# Nanobody substitutions against a Suillineae C3H1-type domain-containing protein

The target was a C3H1-type domain-containing protein from Suillineae, possibly a single domain of it.

Target sequence: MPSSSRVCYSYSQTATCRFGSQCRFEHDEGSEVTNGPSKTQTQTPLDDFFATYPTFDYDSSASASSEFYRMCGQFCWDKEDKEREKAHHDFKDALVRQFNEIYGTDVNDLTSWHNLCEIVRISPIPDTLKSCREAVKATHVNIVDLVDTKVTREPVTRFVSEAKLSEYTKATGKFFPTDNAYAGGLLRYLLRRIMNPGQGRVSRSGQKTQKTQKTQTRGRRRRH

Starting nanobody, numbered sequentially along the chain: QVQLVESGGGMVQPGGSLRLSCAASGFTFSSYIMSWVRRAPGKGPEWVSDIGALGDFIWYADSVKGRFTISRDNAKNTLYLQMNSLKPEDTALYYCARDAGPYSGHYDHWGQGTQVTVSS

Here is the predicted structure of the unmutated complex.
């Protein structure tokens, strides 16, 4: 969906915009035409993705993964279909953009870290960037759930381990792309190994996670 | 010493309303997720609602969505639950709980509870 990504579509069509002077897109100051109630622009990256498939009746209040798989079923796409492969790639990109729009990309913004801490249910909220980052790295949550909670209002479950998160992710199909890990700074602190949990090295900074878990875990893993 | 004291319970007819309060002391209330949890006669605890430390994120159990409203006043260290359109199934002891564990559903402190009874 290319359309009005840099120019406010609502303003360009009706000369009005719900966000007024706070709109992040350009407003052309042509003649104002008042033909009825103001139009609003509330498109999300997921809205834009599903809009490229106009025969699919996307429910923006449902889980994004559930809607993607429902669309694949409606279009009779199997896993080897090239159209499904392209759609899946674009869906993954939309998920990453959606996460970054909700939670931000500036790893030095304490407000963004506090918001993330709250939604992943870290309590109490830590005071500093360093303590927020440490707490988030110690927290195992499904990233699609973090995207979905804004619309489903379902609480995000914290899992005791990477292995339990992997079980949940596989059972629900709520996979998040790892090949886009550097798209947003905060996102990378939540990435976990889904296909091979607890196996060998993690990404660059995570050397300690596998070994500290093994020296220890008698109490922690069993007391949920 | 963390203290959580619930109040505002009582008897009410179906369709009625009650507002519960929880006075918190002994900790930095504004830093914690707070919850309402209820225990009906003969049943285990049932989660009702959560509210984030800053009040920006609110979650409800399906059984109470649209009828109950959680809120907090961090200046007064008080948690609230407005309960409307009450049903006999809402009869329970209602607890204010502080969420501070590393795992989902771990409450480290609870109040004594306030009884809500909905009957004709």
């Amino acid at each position: 969906m290319p359309s009005s990504s840099r120019v406010c579509y609502s303003y360009s069509q009706t000369a009005t915009c719900r966000f007024g002077s706070q709109c992040r897109f350009e407003h052309d100051e042509g003649s104002e035409v008042t033909n009825g109630p103001s139009k609003t622009q509330t498109q999300t990256p997921l809205d834009d993705f599903f809009a490229t498939y106009p025969t699919f009746d996307y429910d923006s209040s449902a889980s994004a993964s559930s809607e993607f798989y429902r669309m694949c079923g409606q279009f009779c796409w199997d896993k080897e279909d090239k159209e499904r492969e392209k759609a899946h790639h674009d869906f993954k990109d939309a998920l990453v953009r959606q996460f970054n729009e909700i939670y931000g990309t500036d790893v030095n913004d304490l407000t963004s870290w506090h918001n993330l801490c709250e939604i992943v249910r870290i309590s109490p909220i830590p005071d500093t960037l360093k303590s927020c980052r440490e707490a988030v790295k110690a927290t195992h949550v499904n990233i699609v759930d973090l995207v979905d909670t804004k619309v489903t209002r379902e609480p995000v479950t914290r899992f005791v381990s990477e292995a339990k998160l992997s079980e949940y992710t596989k059972a629900t199909g709520k996979f998040f792309p790892t090949d886009n890990a550097y798209a947003g700074g905060l996102l990378r602190y939540l990435l976990r190994r889904i296909m091979n949990p607890g196996q060998g090295r993690v990404s660059r900074s995570g050397q300690k996670t596998q070994k500290t878990q093994k020296t220890q875990t008698r109490g922690r893993r069993r007391r949920h | 010493q963390v203290q959580l004291v619930e109040s505002g319970g009582g008897m009410v007819q179906p369709g009625g309303s009650l507002r519960l309060s929880c006075a918190a002391s002994g900790f930095t209330f504004s830093s914690y997720i707070m919850s309402w949890v209820r225990r009906a006669p003969g049943k285990g605890p049932e989660w009702v609602s959560d509210i984030g430390a800053l009040g920006d994120f609110i979650w409800y159990a399906d059984s109470v969505k649209g009828r109950f409203t959680i809120s907090r006043d961090n200046a007064k260290n008080t948690l609230y639950l407005q309960m409307n359109s009450l049903k006999p199934e809402d009869t329970a002891l209602y607890y204010c709980a502080r969420d501070a564990g590393p795992y989902s559903g771990h409450y480290d402190h609870w109040g004594q509870g306030t009884q809500v009874t909905v009957s004709s």

All structures and binding effects were predicted by computer rather than measured.

## The binder's CDR loops

Tyrosine in place of the binder's Ala100 seemed to do nothing for predicted binding. Neither version could be placed reliably on the target, so there were no contacts to compare. The starting design remained the parent sequence.

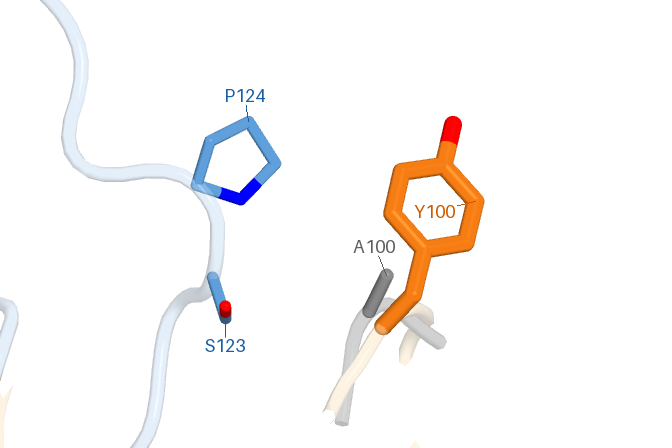
Tyrosine (orange) in place of Ala100 (gray), with target Ser123 and Pro124 (blue). Each close-up shows one of several predicted models, with close polar atoms joined by dashes; the description keeps to bonds found in a majority of the models.

With leucine in place of Gly52 and methionine in place of Phe57, the next mutant was predicted to bind more strongly than the parent sequence. A defined pose appeared, with CDR2's Leu52 against target Glu118 and Met57 against target Ile119, Thr149 and Arg153. These nonpolar side chains probably suited the isoleucine and the carbon-rich parts of its polar neighbors, though neither could be credited alone. Both were carried forward.

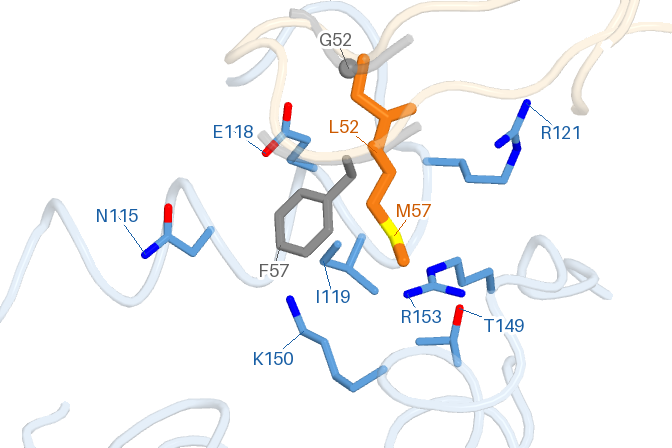
Leucine in place of Gly52 and methionine in place of Phe57, with target Glu118, Ile119, Thr149 and Arg153.

Histidine in place of Tyr32 with methionine in place of Leu52 was annotated as sharply reducing predicted affinity. Tyr32, in CDR1, had rested on target Pro124, and Leu52 on target Glu118; the mutant had no reliable pose. A smaller, more polar ring or the loss of leucine's branched shape could have been responsible. The pair was dropped.

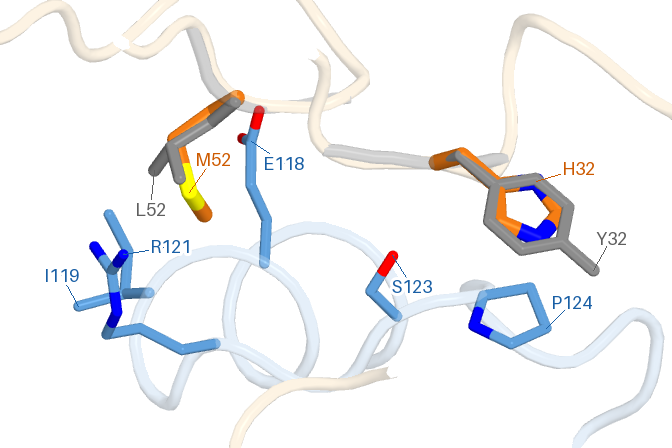
Histidine in place of Tyr32 and methionine in place of Leu52, laid onto the earlier pose, with target Glu118 and Pro124.

## CDR3 position 103 and CDR2 position 56

The mutant with aspartate in place of Tyr103 behaved as a greatly improved binder in the prediction and became the parent sequence. Tyr103 had lacked a consistent partner, whereas Asp103 formed a salt bridge with target Arg158, suggesting that complementary charge mattered. The pose also moved: binder Leu52 and Pro102 reached target Arg121, while binder Asp56 exchanged a salt bridge with target Lys150 for contact with target Glu118.

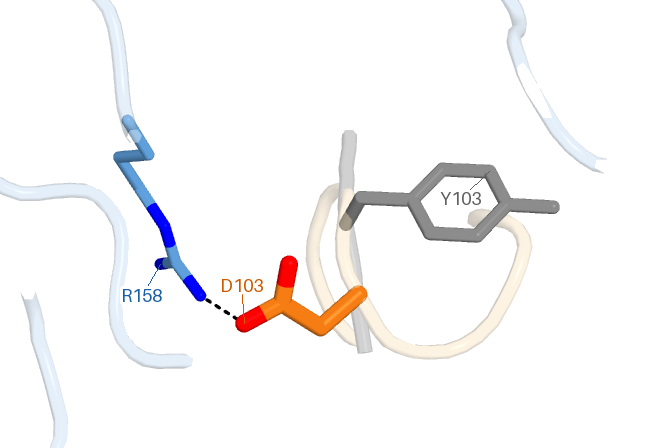
Aspartate in place of Tyr103, with target Arg158 and the old binder laid onto the new pose.

Serine in place of Asp56 yielded a tighter predicted binder and was kept. Aspartate had held a negative charge beside target Glu118. Serine retained the backbone hydrogen bond to that glutamate and added one from its side chain, plausibly turning repulsion into attraction. In the shifted pose, binder Gly101 gained a backbone-to-backbone hydrogen bond with target Ser123. The improvement came even though binder Asp103 lost its salt bridge and Pro102 its packing.

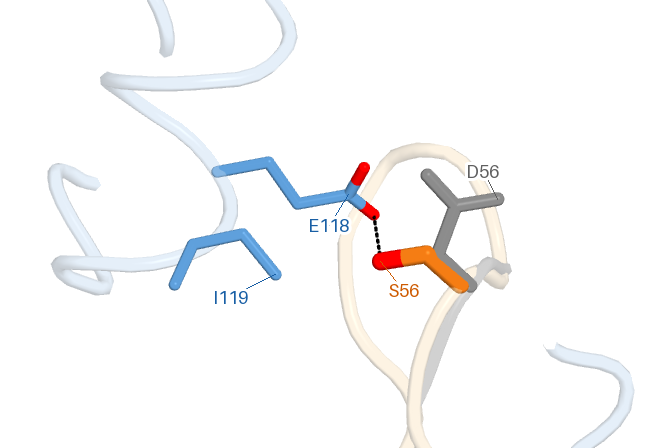
Serine in place of Asp56, with target Glu118 and Ile119 and the old binder laid onto the new pose.

Asparagine in place of Ser56 seemed to hurt predicted binding. It preserved the hydrogen bonds to target Glu118 and also pressed against that residue, but the binder moved and its Leu54 left target Ile125. The larger amide may have disturbed nearby packing, and serine stayed.

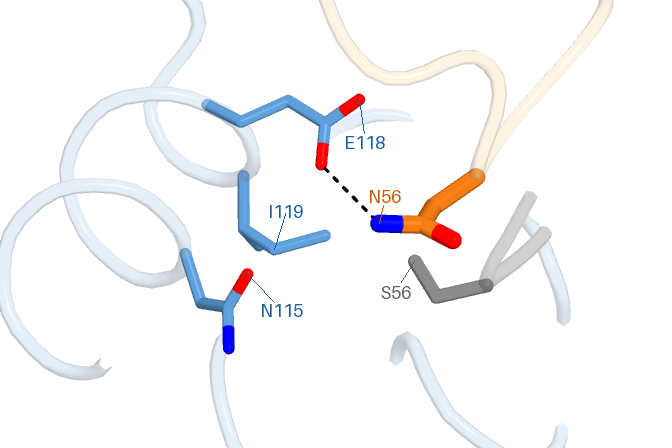
Asparagine in place of Ser56, with target Asn115, Glu118 and Ile119.

## Later CDR3 positions and CDR2 position 57

With threonine in place of Gly105, the mutant was expected to bind about as well as the parent sequence. Glycine had made no lasting contact, and threonine, in a shifted pose, only grazed target Arg223 and His224 at the chain's end. The substitution was not kept.

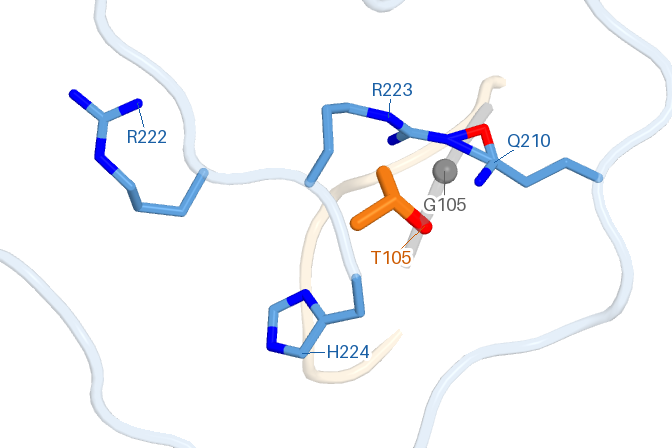
Threonine in place of Gly105, with target Arg223 and His224 and the old binder laid onto the new pose.

Valine in place of Met57 was annotated as greatly lowering predicted affinity. Methionine had spanned target Ile119 and Thr149, whereas valine reached only Ile119 and the pose changed. Nonpolar character alone was apparently insufficient without methionine's reach, and Met57 was retained.

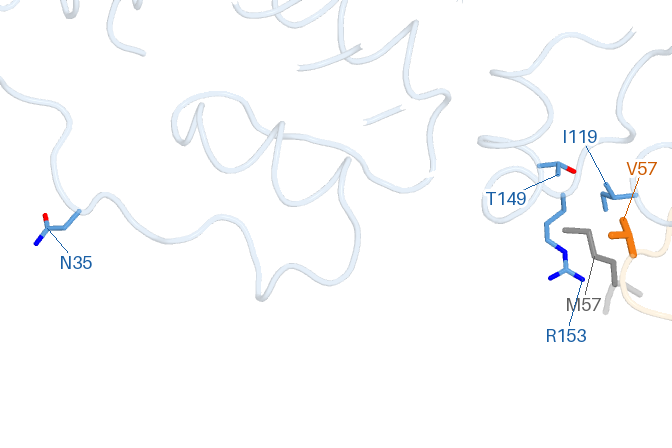
Valine in place of Met57, with target Ile119, Thr149 and Arg153.

The mutant with aspartate in place of His106 behaved as a compromised binder in the model and was dropped. Neither residue engaged the target consistently, so local contacts did not explain the result. Elsewhere, as the pose shifted, binder Trp59 left target Arg121 and binder Gly101 lost its hydrogen bond with target Ser123.

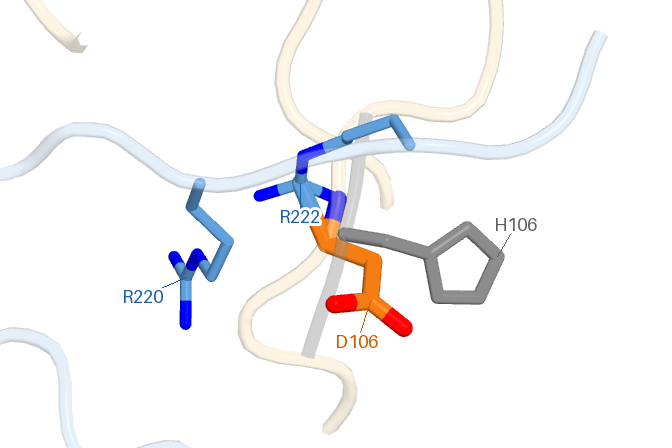
Aspartate in place of His106, with target Arg220 and Arg222 and the old binder laid onto the new pose.

## CDR1, early CDR2 and later CDR3

Tryptophan in place of Ile33 yielded a far looser predicted binder and was rejected. This CDR1 isoleucine had lain against target Arg121 and Ser123, with its backbone hydrogen-bonded to the serine. The mutant had no dependable pose, perhaps because the bulky indole could not fit so close to the target loop.

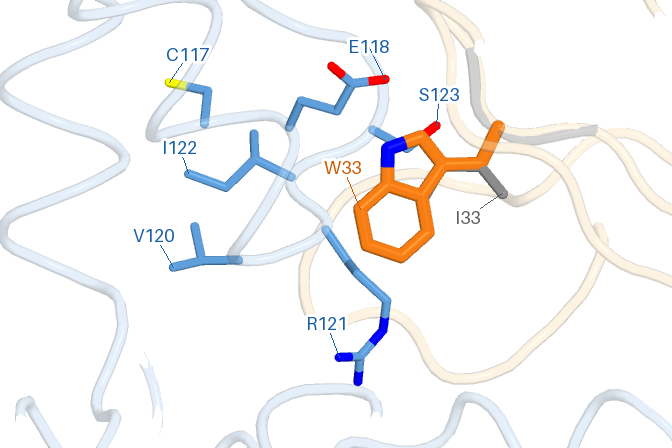
Tryptophan in place of Ile33, laid onto the earlier pose, with target Arg121, Ile122 and Ser123.

Leucine in place of Ala53 with threonine in place of Ser104 seemed to hurt predicted binding severely. Ala53 had touched target Ile125 and made a backbone hydrogen bond to target Glu118, while Ser104 had no regular partner. The mutant could not be placed with confidence and was discarded. Crowding at position 53 was a plausible cause, though it was not isolated.

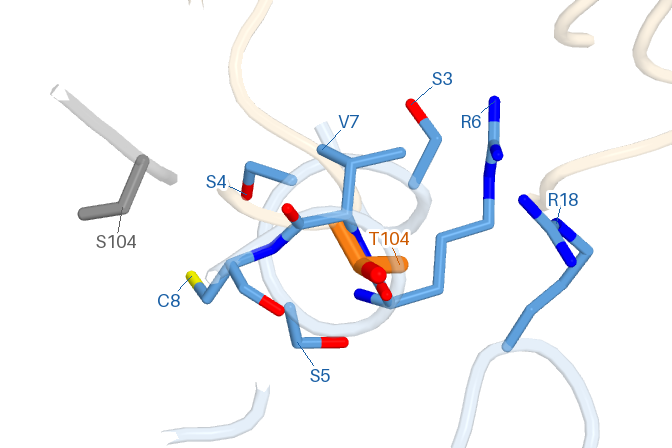
Threonine in place of Ser104, laid onto the earlier pose, with target Ser5, Arg6 and Val7.

With lysine in place of Tyr107, the mutant was predicted to bind about as well as the parent sequence, which stayed unchanged. Although the pose moved, neither side chain held on to the target, which probably explained the indifference to aromatic or charged character.

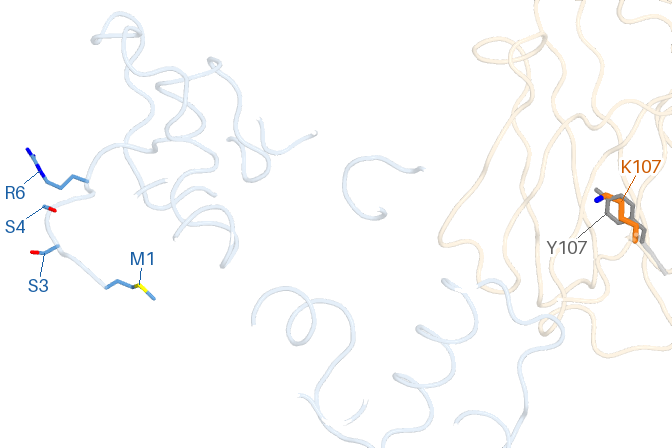
Lysine in place of Tyr107, with target Met1, Ser3, Ser4 and Arg6.

Serine in place of Ala53 with asparagine in place of Tyr107 was annotated as roughly neutral for predicted affinity. In an altered pose, Ser53 still touched target Ile125 but lacked alanine's backbone hydrogen bond to target Glu118, and position 107 remained unengaged. Position 53 therefore appeared to tolerate another small residue. Neither substitution was adopted.

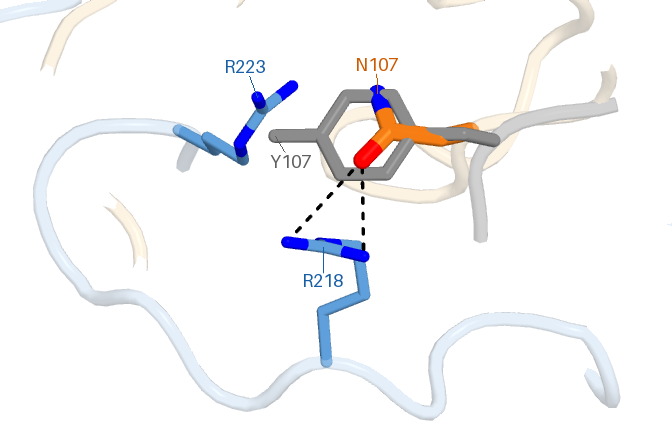
Asparagine in place of Tyr107, with target Arg218 and Arg223 and the old binder laid onto the new pose.

The mutant with asparagine in place of Leu52 and valine in place of Gly105 was modelled as a badly compromised binder. Leu52 had nestled against target Glu118 and Arg121, Gly105 had no stable contact, and the mutant lacked a credible pose. Since position 105 had tolerated the similarly shaped threonine, losing leucine's nonpolar surface was the likelier, though unproven, cause. Both substitutions were dropped.

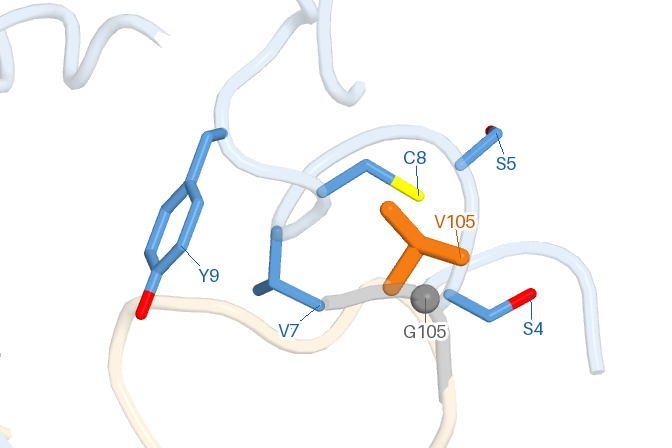
Valine in place of Gly105, laid onto the earlier pose, with target Val7, Cys8 and Tyr9.

## Central CDR3 and CDR2

Serine in place of Gly101 with glycine in place of Pro102 yielded a tighter predicted binder, and both were carried forward. Gly101 had bonded to the backbone of target Ser123, and Pro102 had merely brushed target Ser123 and Arg158. In the new pose, the backbones of Ser101 and Gly102 hydrogen-bonded to target Arg158 and Arg121, respectively, and binder Asp103 regained its salt bridge with Arg158. Removing proline's rigid ring may have let the loop settle, but neither substitution was tested alone.

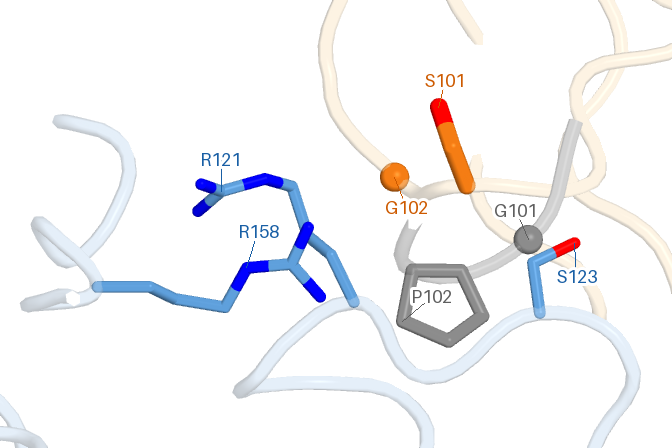
Serine in place of Gly101 and glycine in place of Pro102, with target Arg121, Ser123 and Arg158 and the old binder laid onto the new pose.

Asparagine in place of Leu54 with tyrosine in place of Gly102 seemed to hurt predicted binding greatly. Leu54 had covered target His114, Glu118 and Ile125, but Asn54 kept only Glu118. Tyr102 lost glycine's hydrogen bond to target Arg121 and just skimmed target Ser123, Arg204 and Ser205. As the pose moved, binder Ser31 and Ala53 lost their packing, and a backbone hydrogen bond to target Glu118 passed from binder Gly55 to Ala53. Either lost hydrophobic surface or added bulk could have contributed, and the pair was rejected.

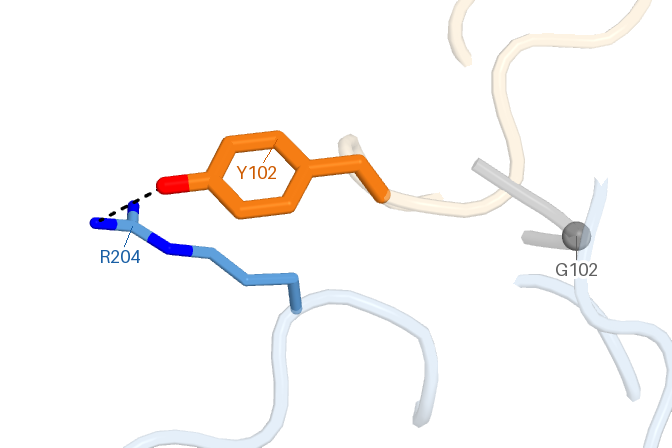
Tyrosine in place of Gly102, with target Arg204 and the old binder laid onto the new pose.

With phenylalanine in place of Met57 and glutamate in place of Ser104, the mutant was predicted to bind more weakly than the parent sequence and was not kept. Like methionine, Phe57 contacted target Ile119, Thr149 and Arg153, though in a shifted pose. Unlike the unengaged serine, Glu104 lay along target Gly219, Arg220 and Arg221 and hydrogen-bonded to the arginines' backbones. These contacts did not explain the decline.

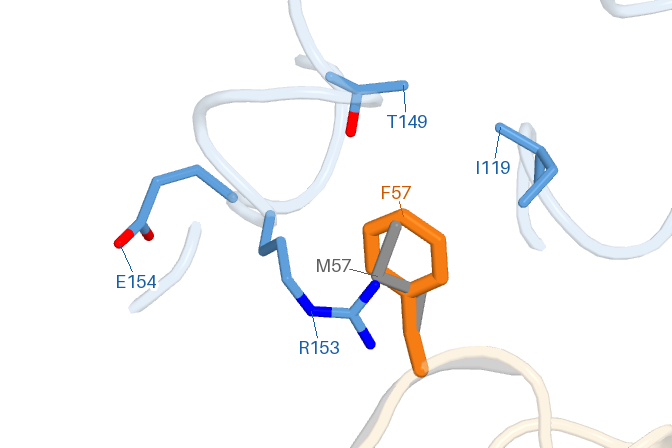
Phenylalanine in place of Met57, with target Ile119, Thr149 and Arg153 and the old binder laid onto the new pose.

## The whole interface

The best design differed from the start by carrying Leu52, Ser56, Met57, Ser101, Gly102 and Asp103. It had a confidently modelled interface and was predicted to bind far better.

Final sequence: QVQLVESGGGMVQPGGSLRLSCAASGFTFSSYIMSWVRRAPGKGPEWVSDILALGSMIWYADSVKGRFTISRDNAKNTLYLQMNSLKPEDTALYYCARDASGDSGHYDHWGQGTQVTVSS

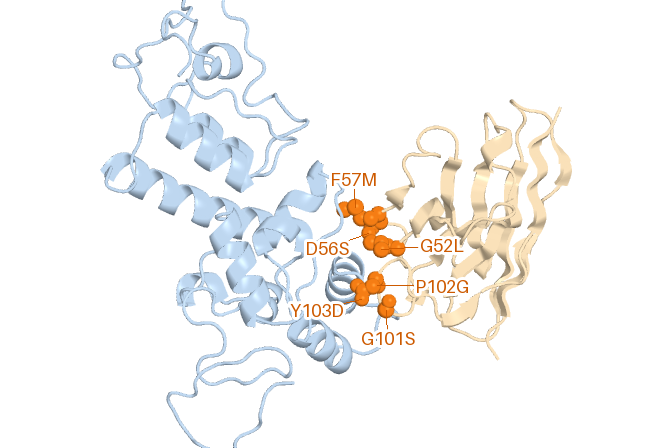
The final complex, with the target pale blue, the binder pale orange and side chains that differ from the start as orange spheres.

The predictions favored a CDR2 fitted around target Glu118 and Ile119: nonpolar leucines at binder positions 52 and 54, a small residue at 53, a small neutral hydrogen-bond donor at 56 and a long, flexible methionine at 57. Binder Ser31, Tyr32 and Ile33 lined the target loop from Arg121 to Ile125, while binder Trp59 rested on target Arg121 and Pro155. In CDR3, the favored arrangement combined backbone hydrogen bonds from Ser101 and Gly102 with an acidic residue at 103 facing target Arg158.

Substitutions at binder positions 104 to 107 brought no predicted gain. The predictions argued against aspartate or asparagine at 56, valine at 57, tryptophan at 33 and aspartate at 106. Less certainly, because the substitutions came in pairs, they also disfavored bulk at 53 or 102 and polar replacements for either leucine.